# Side-chain swaps in an antibody Fv against a DUF4974 domain-containing protein

The target was a DUF4974 domain-containing protein from uncultured Duncaniella sp.

Target sequence: MFENQPLRCIMRDLSRWYDFDYEFADSDIEEIIFLGSIPRYSDFTIAVSIIEKCSGLRISIRDGKVYIQRK

Starting Fv, with heavy chain (HC) and light chain (LC) each numbered sequentially: VH: QVQLQQWGAGLLKPSETLSLTCAVYGGSLSGSYWSWIRQPPGKGLEWIGEIDDRGNTNYNPSLKSRVTISVDTSKNQFSLKLSSVTAADTAVYYCAREGDDDFELGLDNWGQGTLVTVSS VL: DVVMTQSPLSLPVTPGEPASISCRSSQSLEEFPVVNYLDWYLQKPGQSPQLLIYLVSHRASGVPDRFSGSGSGTDFTLKISRVEAEDVGVYYCMQELDGLSTFGQGTKVEIK

Folding the sequences together gives this model.
Amino acid sequence: MFENQPLRCIMRDLSRWYDFDYEFADSDIEEIIFLGSIPRYSDFTIAVSIIEKCSGLRISIRDGKVYIQRK
Amino acid sequence: QVQLQQWGAGLLKPSETLSLTCAVYGGSLSGSYWSWIRQPPGKGLEWIGEIDDRGNTNYNPSLKSRVTISVDTSKNQFSLKLSSVTAADTAVYYCAREGDDDFELGLDNWGQGTLVTVSS
Amino acid sequence: DVVMTQSPLSLPVTPGEPASISCRSSQSLEEFPVVNYLDWYLQKPGQSPQLLIYLVSHRASGVPDRFSGSGSGTDFTLKISRVEAEDVGVYYCMQELDGLSTFGQGTKVEIK
């Protein structure tokens, strides 16, 4: 369960759980505080959907890597 | 168990403003998006727009110039105004919640619907 | 502007038979989104719509497992493995892109 943490910390933990590489488009996005909750056993699609909906960001894959950017 | 109850005037003349209210029972406005959807008689569903408890909105681009969705957190209600109506705006109007119970996304709770008829 | 096209628009069925409904998006989202926001709804006669499937393939609470969703990119499918009489009504897909949602035209499922 993730609550009130910087997106940097959330993505780091998710990347270990789901074994993916990621990159933030801007360093200020890394420090956005996530105000939602992510269940411990949610699948990757659910976890990412919660992040996008709660943070208003866009998460995509390019060249096999996950990118987090502003819309 | 969230329940949505909606009301508003059902008969309008052209050029009037449609005004509907949706009350939320058994839950809070926070944590969800609140939507309006309409369905002309015998036709399909058309998404109108949504609002969160802080007032952030997204509107169907084809209706955006005439639509206002508002939230009143003190009454646990949200509302729809559609200005300058014509006969083409005759439809059943629904309010709905984008749910997050057990992180279920999508419009998981709908009001009962309100038929609004615009006279020709 | 995204257009969602359903086929067929009318689907007569016999109880016990499988049914399949297609939904196609006019536009792929960004090149490779991680999430496809694609829902399926059923509107039974005289009722408000109800959610069946969200995020392409996740069944909403209380939805029987005879309903399944699949697809990616621009092509999505709802399947009913064995249609029951209570499944009649109009089925809609809905896609969300950048906060904007669009319904398909609907598919009317009825007993023949």

Every structure and binding outcome described here was computed, and nothing was measured.

## HC F103→W + LC P33→I

With HC F103→W + LC P33→I, predicted binding was weaker than for the starting design, which remained the baseline. HC F103, in CDR-H3, had rested against target P39 and I50, while LC P33, in CDR-L1, had grazed target I59 and S60. The variant could not be placed reliably on the target. The bulkier tryptophan may have been crowded, or losing proline may have loosened CDR-L1.

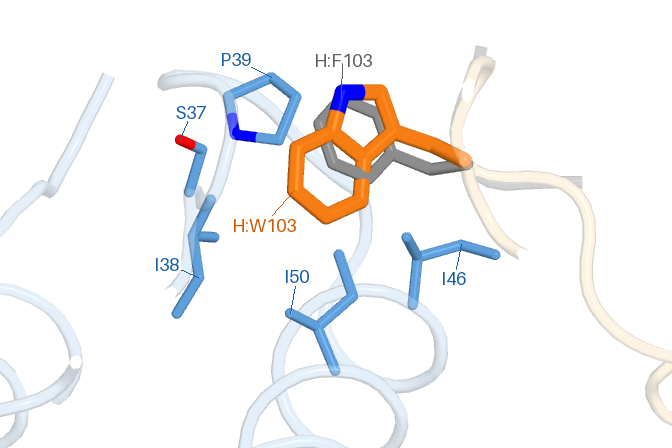
HC F103→W near target S37, P39, I46 and I50, with the old side chain gray, the new one orange and target residues blue. In every panel, a dashed line is a polar contact in that particular model; some don't hold up in repeat predictions, and the text doesn't count them.

## LC P33→L + LC V34→T

LC P33→L + LC V34→T gave a large predicted loss and was dropped. LC V34 had nestled between target helix residues F44 and V48 and strand residues I59, S60 and I61. Threonine has valine's shape but would bring a hydroxyl into this mostly nonpolar site. No dependable binding geometry emerged, and the proline's removal could also have been responsible.

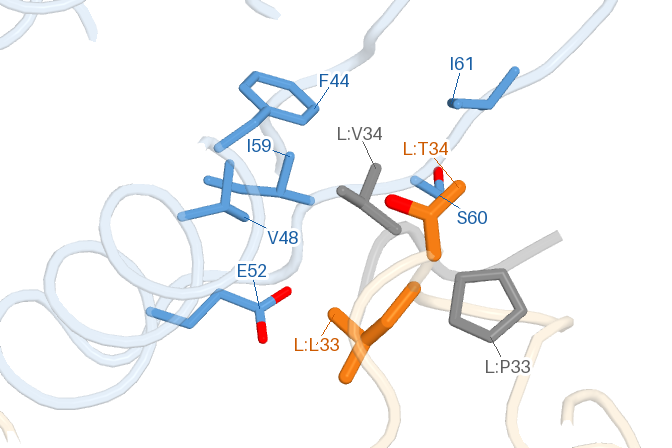
LC V34→T and LC P33→L, laid onto the earlier design's pose beside target F44, V48 and I59 to I61.

## HC D100→I + LC G99→D

HC D100→I + LC G99→D produced a predicted gain and became the baseline. Neither old residue had kept steady contact with the target. In CDR-H3, HC I100 now lay against target K53, whose long hydrocarbon stem suits a nonpolar neighbor. In CDR-L3, LC D99 formed a salt bridge with target K71. Either addition could have helped.

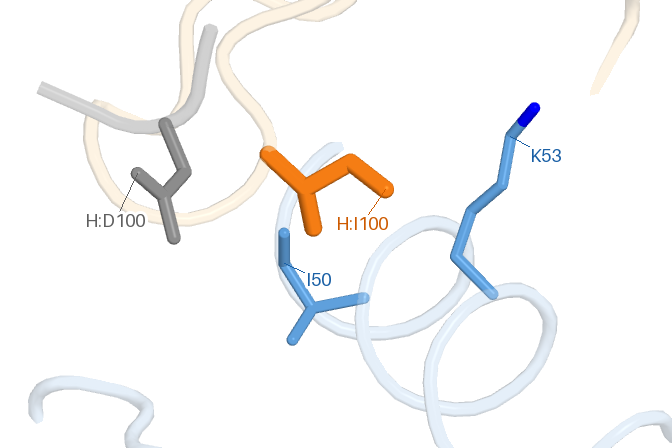
HC D100→I beside target I50 and K53.

## HC F103→G + LC E30→P

The variant carrying HC F103→G + LC E30→P was more likely to bind, by the model, and both swaps were carried forward. HC F103 had covered target S37, P39 and I50, whereas glycine only skimmed I46 and I50. In CDR-L1, LC E30 had lacked a steady partner, and proline just reached target R58.

These contacts did not explain the gain. Glycine may have let CDR-H3 settle more comfortably, or proline may have stiffened CDR-L1.

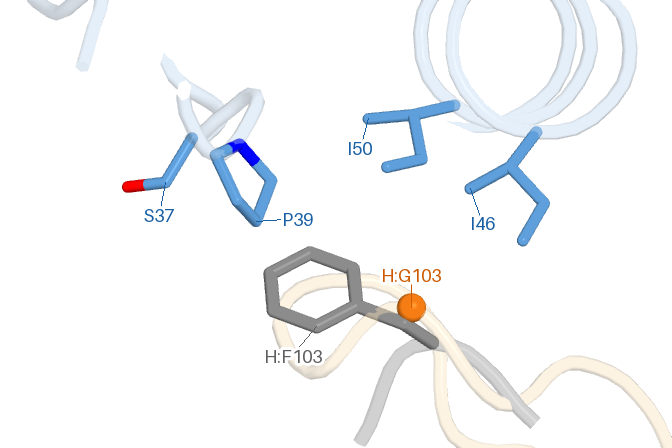
HC F103→G with target S37, P39, I46 and I50.

## LC H58→Y

LC H58→Y left predicted binding essentially unchanged, and the baseline kept its histidine. Both versions of this CDR-L2 residue hydrogen-bonded to target D43 and leaned on T45 and I46. Tyrosine added packing against D43, but LC V35 lost touch with target T45, and LC L55 with T45 and I46. The larger ring apparently gained contact at its neighbors' expense.

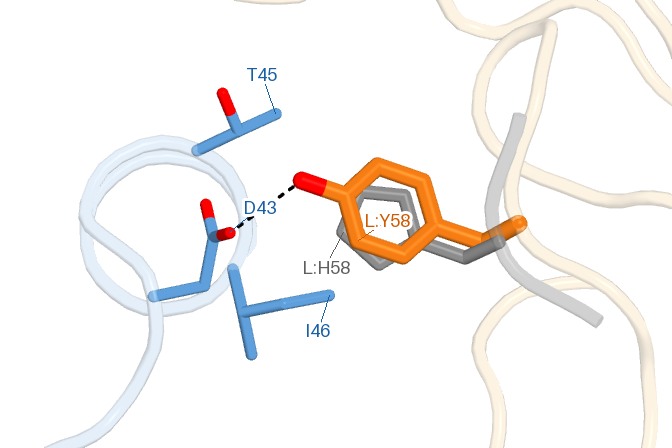
LC H58→Y next to target D43, T45 and I46.

## LC F32→E + LC Y54→N

Predicted binding weakened with LC F32→E + LC Y54→N, so neither swap was kept. At LC position 32, in CDR-L1, both the backbone hydrogen bond and the packing with target I61 survived, although a charged side chain is a poorer match for isoleucine. The framework residue LC Y54 had brushed target I46, and asparagine made no lasting contact. LC H58 also lost its hydrogen bond to target D43 and its contact with T45, suggesting that the tyrosine might have supported CDR-L2.

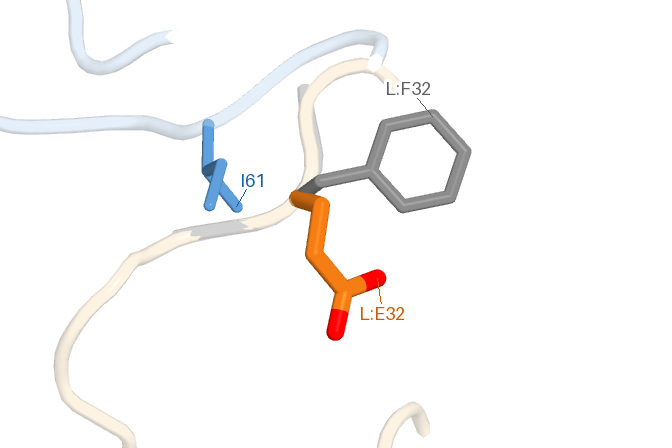
LC F32→E beside target I61.

## LC E31→Y

LC E31→Y strengthened predicted binding and joined the baseline. In CDR-L1, the glutamate had made only glancing contact with target R58, S60 and Q69. Tyrosine hydrogen-bonded to R58 and lay against both R58 and S60. Here the gain belonged to a single swap, probably because a flat ring with a polar tip could cover the strand's surface while also engaging the arginine.

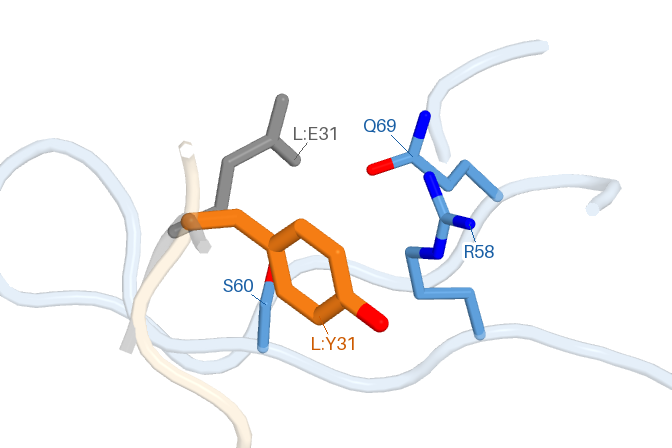
LC E31→Y with target R58, S60 and Q69.

## LC V34→Y + LC D99→S

A large predicted loss followed LC V34→Y + LC D99→S, and the baseline stood. LC V34 had filled the site formed by target F44, V48 and I59 to I61, with its backbone hydrogen-bonded to I59. LC D99 had paired with target K71. The model found no trustworthy arrangement for the variant. Tyrosine was plausibly too big for a site that suited valine, and serine could not supply the lost charge.

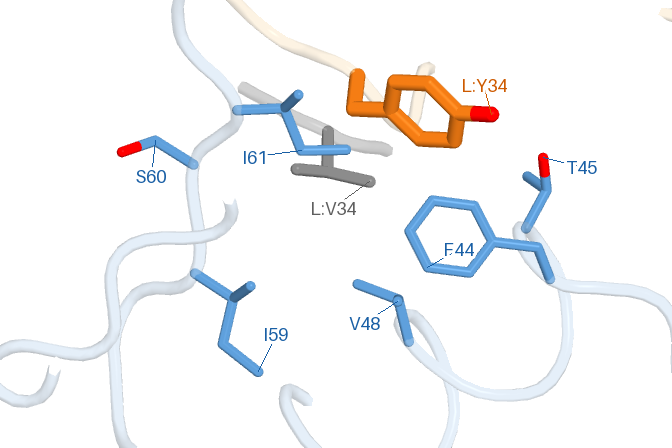
LC V34→Y among target F44, T45, V48 and I59 to I61.

## HC E98→D + LC Y31→E

HC E98→D + LC Y31→E made predicted binding much weaker and was discarded. HC E98, in CDR-H3, had formed a salt bridge with target K53, which the shorter aspartate scarcely reached. LC E31 found a salt bridge with target R62 but gave up the tyrosine's hold on R58 and S60. HC D101 also slipped off target S37. The new charge pair evidently failed to compensate.

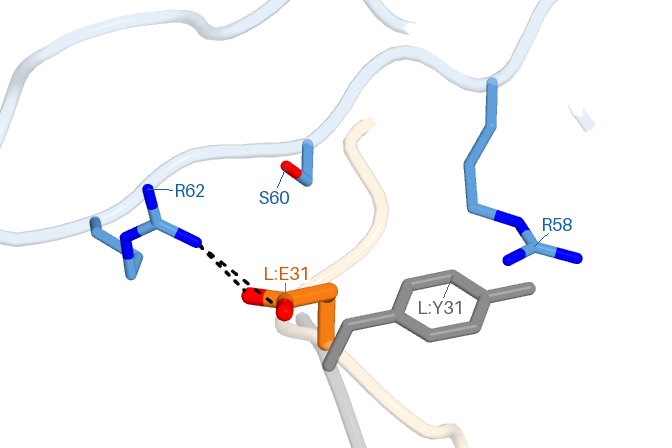
LC Y31→E near target R58, S60 and R62.

## HC E98→D + LC F32→G

By the model, HC E98→D + LC F32→G was less likely to bind than the baseline, which was retained. This time HC D98 kept the salt bridge with target K53, so shortening the acid did not always break it. LC G32 preserved the backbone hydrogen bond to target I61. However, LC Y31 lost its hydrogen bond to target R58, and HC D101 its contact with S37. Glycine may have made CDR-L1 too flexible to hold the neighboring tyrosine, though the shorter acid could have contributed.

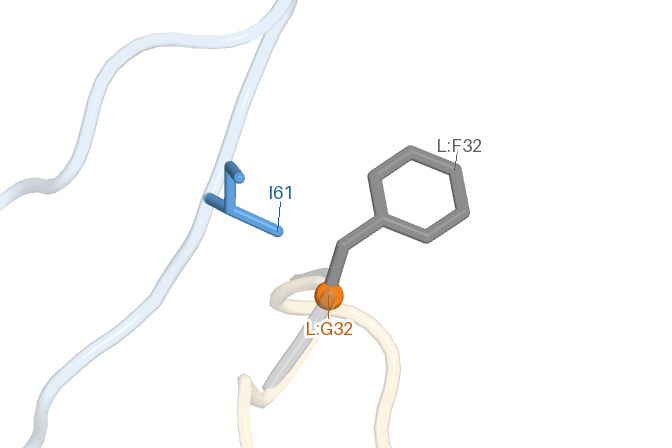
LC F32→G beside target I61.

## HC Y33→F + LC Y31→E

HC Y33→F + LC Y31→E resulted in a predicted loss and was not adopted. HC Y33, in CDR-H1, had had no steady target partner, and phenylalanine lightly touched target K53. HC I100 gained contact with target I50. LC E31 again traded R58 and S60 for a salt bridge with target R62. Since tyrosine alone had outperformed glutamate there, this reversal was the likelier cause.

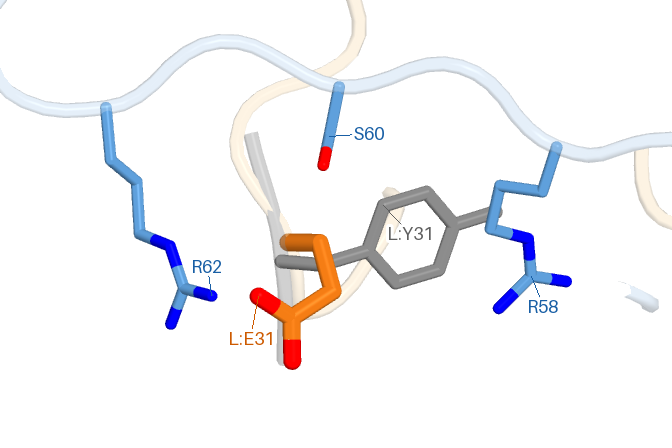
LC Y31→E with target R58, S60 and R62.

## HC E98→N + HC D101→P

Predicted binding fell with HC E98→N + HC D101→P, leaving the baseline in place. Both swaps removed a negative charge from CDR-H3. The neutral HC N98 had no persistent contact where glutamate had paired with target K53. HC P101 still met target I50 but no longer S37, which aspartate had also reached. Either loss could have mattered.

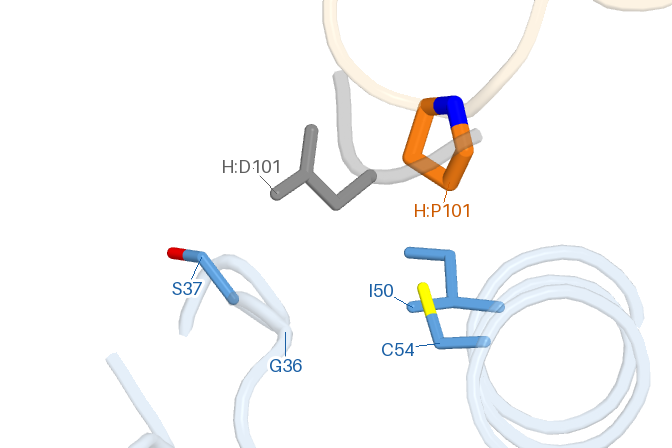
HC D101→P near target G36, S37, I50 and C54.

## HC D101→A + LC Y37→T

The variant with HC D101→A + LC Y37→T was far less likely to bind, by the model, and was set aside. HC D101 had lain against target S37 and I50. LC Y37, in CDR-L1, had spanned target S49 and K53, hydrogen-bonding to E52 and to the backbone of S49. The variant's position on the target was uncertain. Threonine was probably too short to reproduce that network, although the alanine's share could not be separated.

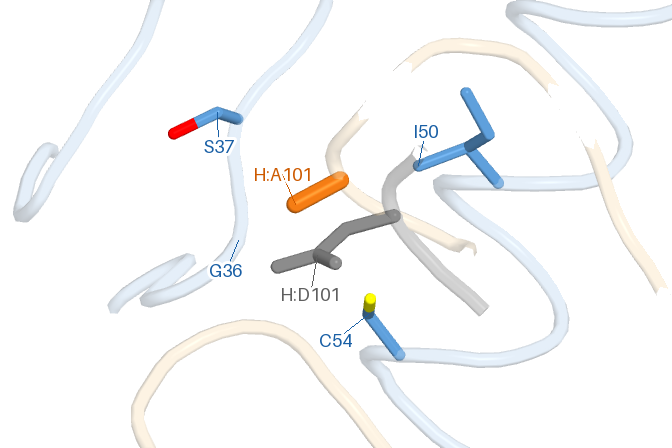
HC D101→A with target G36, S37, I50 and C54.

## HC L105→F + LC E96→D

HC L105→F + LC E96→D lowered predicted binding and was not carried forward. In CDR-H3, leucine had touched target S49, whereas phenylalanine spread across I46, S49, I50 and K53. In CDR-L3, LC D96 retained the glutamate's salt bridge with target K53. HC D101, however, lost target S37. Broader contact did not ensure a better fit: the ring may have displaced CDR-H3, or the shorter acid may have paired less comfortably.

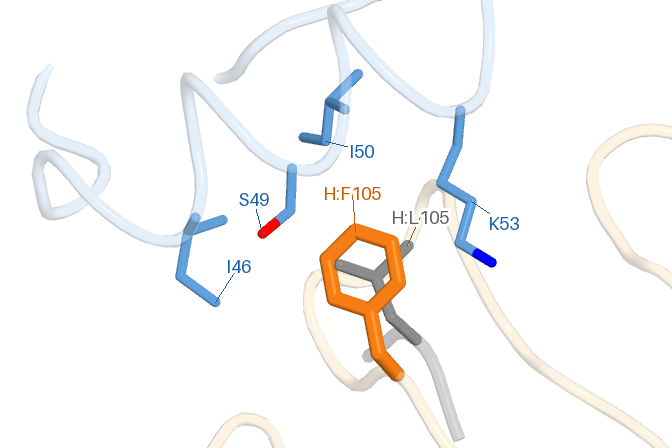
HC L105→F against target I46, S49, I50 and K53.

## LC N36→D

LC N36→D made no appreciable difference to predicted binding, and the baseline kept asparagine. Neither side chain at this CDR-L1 position engaged the target steadily, so the added charge presumably had no partner to exploit.

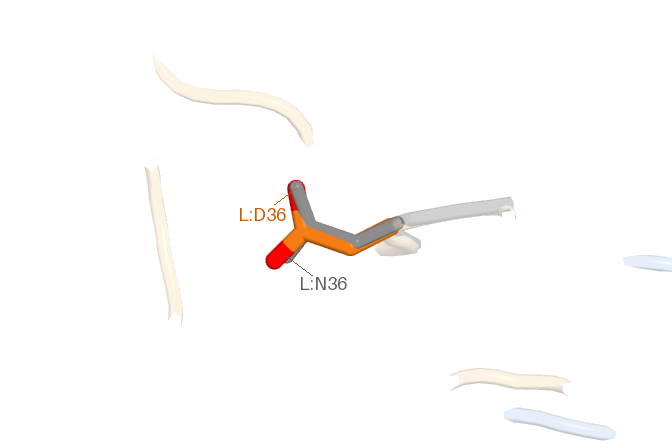
LC N36→D, with no target residue close enough to be drawn.

## The resulting design

The best design overall combined HC D100→I + HC F103→G + LC E30→P + LC E31→Y + LC G99→D. Its predicted binding was far stronger than the starting design's, and its interface was modelled with confidence.

Final sequence: VH: QVQLQQWGAGLLKPSETLSLTCAVYGGSLSGSYWSWIRQPPGKGLEWIGEIDDRGNTNYNPSLKSRVTISVDTSKNQFSLKLSSVTAADTAVYYCAREGIDDGELGLDNWGQGTLVTVSS VL: DVVMTQSPLSLPVTPGEPASISCRSSQSLPYFPVVNYLDWYLQKPGQSPQLLIYLVSHRASGVPDRFSGSGSGTDFTLKISRVEAEDVGVYYCMQELDDLSTFGQGTKVEIK

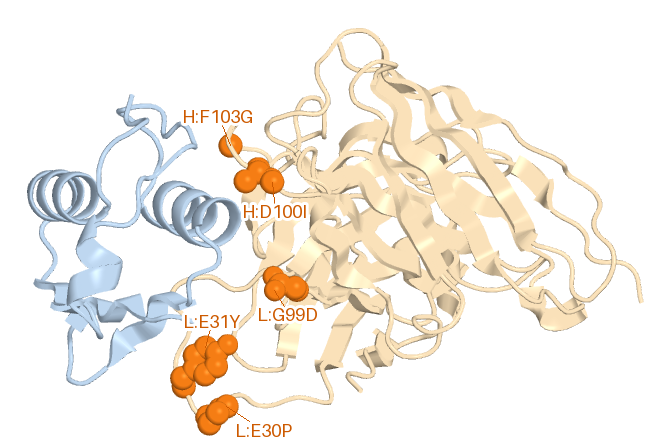
The whole final complex, with the target pale blue, the binder pale orange and side chains that differ from the start as orange spheres.

## What the predictions favored

CDR-L1 carried much of the modelled interface. The predictions favored a compact nonpolar residue at LC V34, between the target's helix and strand, and backbone hydrogen bonds from LC V34 and F32 to target I59 and I61. They favored tyrosine at LC position 37, against target S49, E52 and K53, and at LC position 31, against R58 and S60. That last preference was the only gain traced to one swap.

The target's basic residues were best met by acids: HC E98 and LC E96 at K53, LC D98 at R58, and LC D99 at K71. Aliphatic side chains at LC V35, LC L55, HC I100 and HC L105 covered the helix, and HC D101 reached target S37 and I50. LC position 58 accepted histidine or tyrosine as a hydrogen-bond partner for target D43.

The predictions argued against glutamate at LC position 31. More tentatively, because these swaps came in pairs, they disfavored replacing LC F32 or P33, making LC V34 polar or bulky, shrinking LC Y37, replacing HC D101, shortening or neutralizing the acids around target K53, and putting larger rings at HC positions 103 and 105.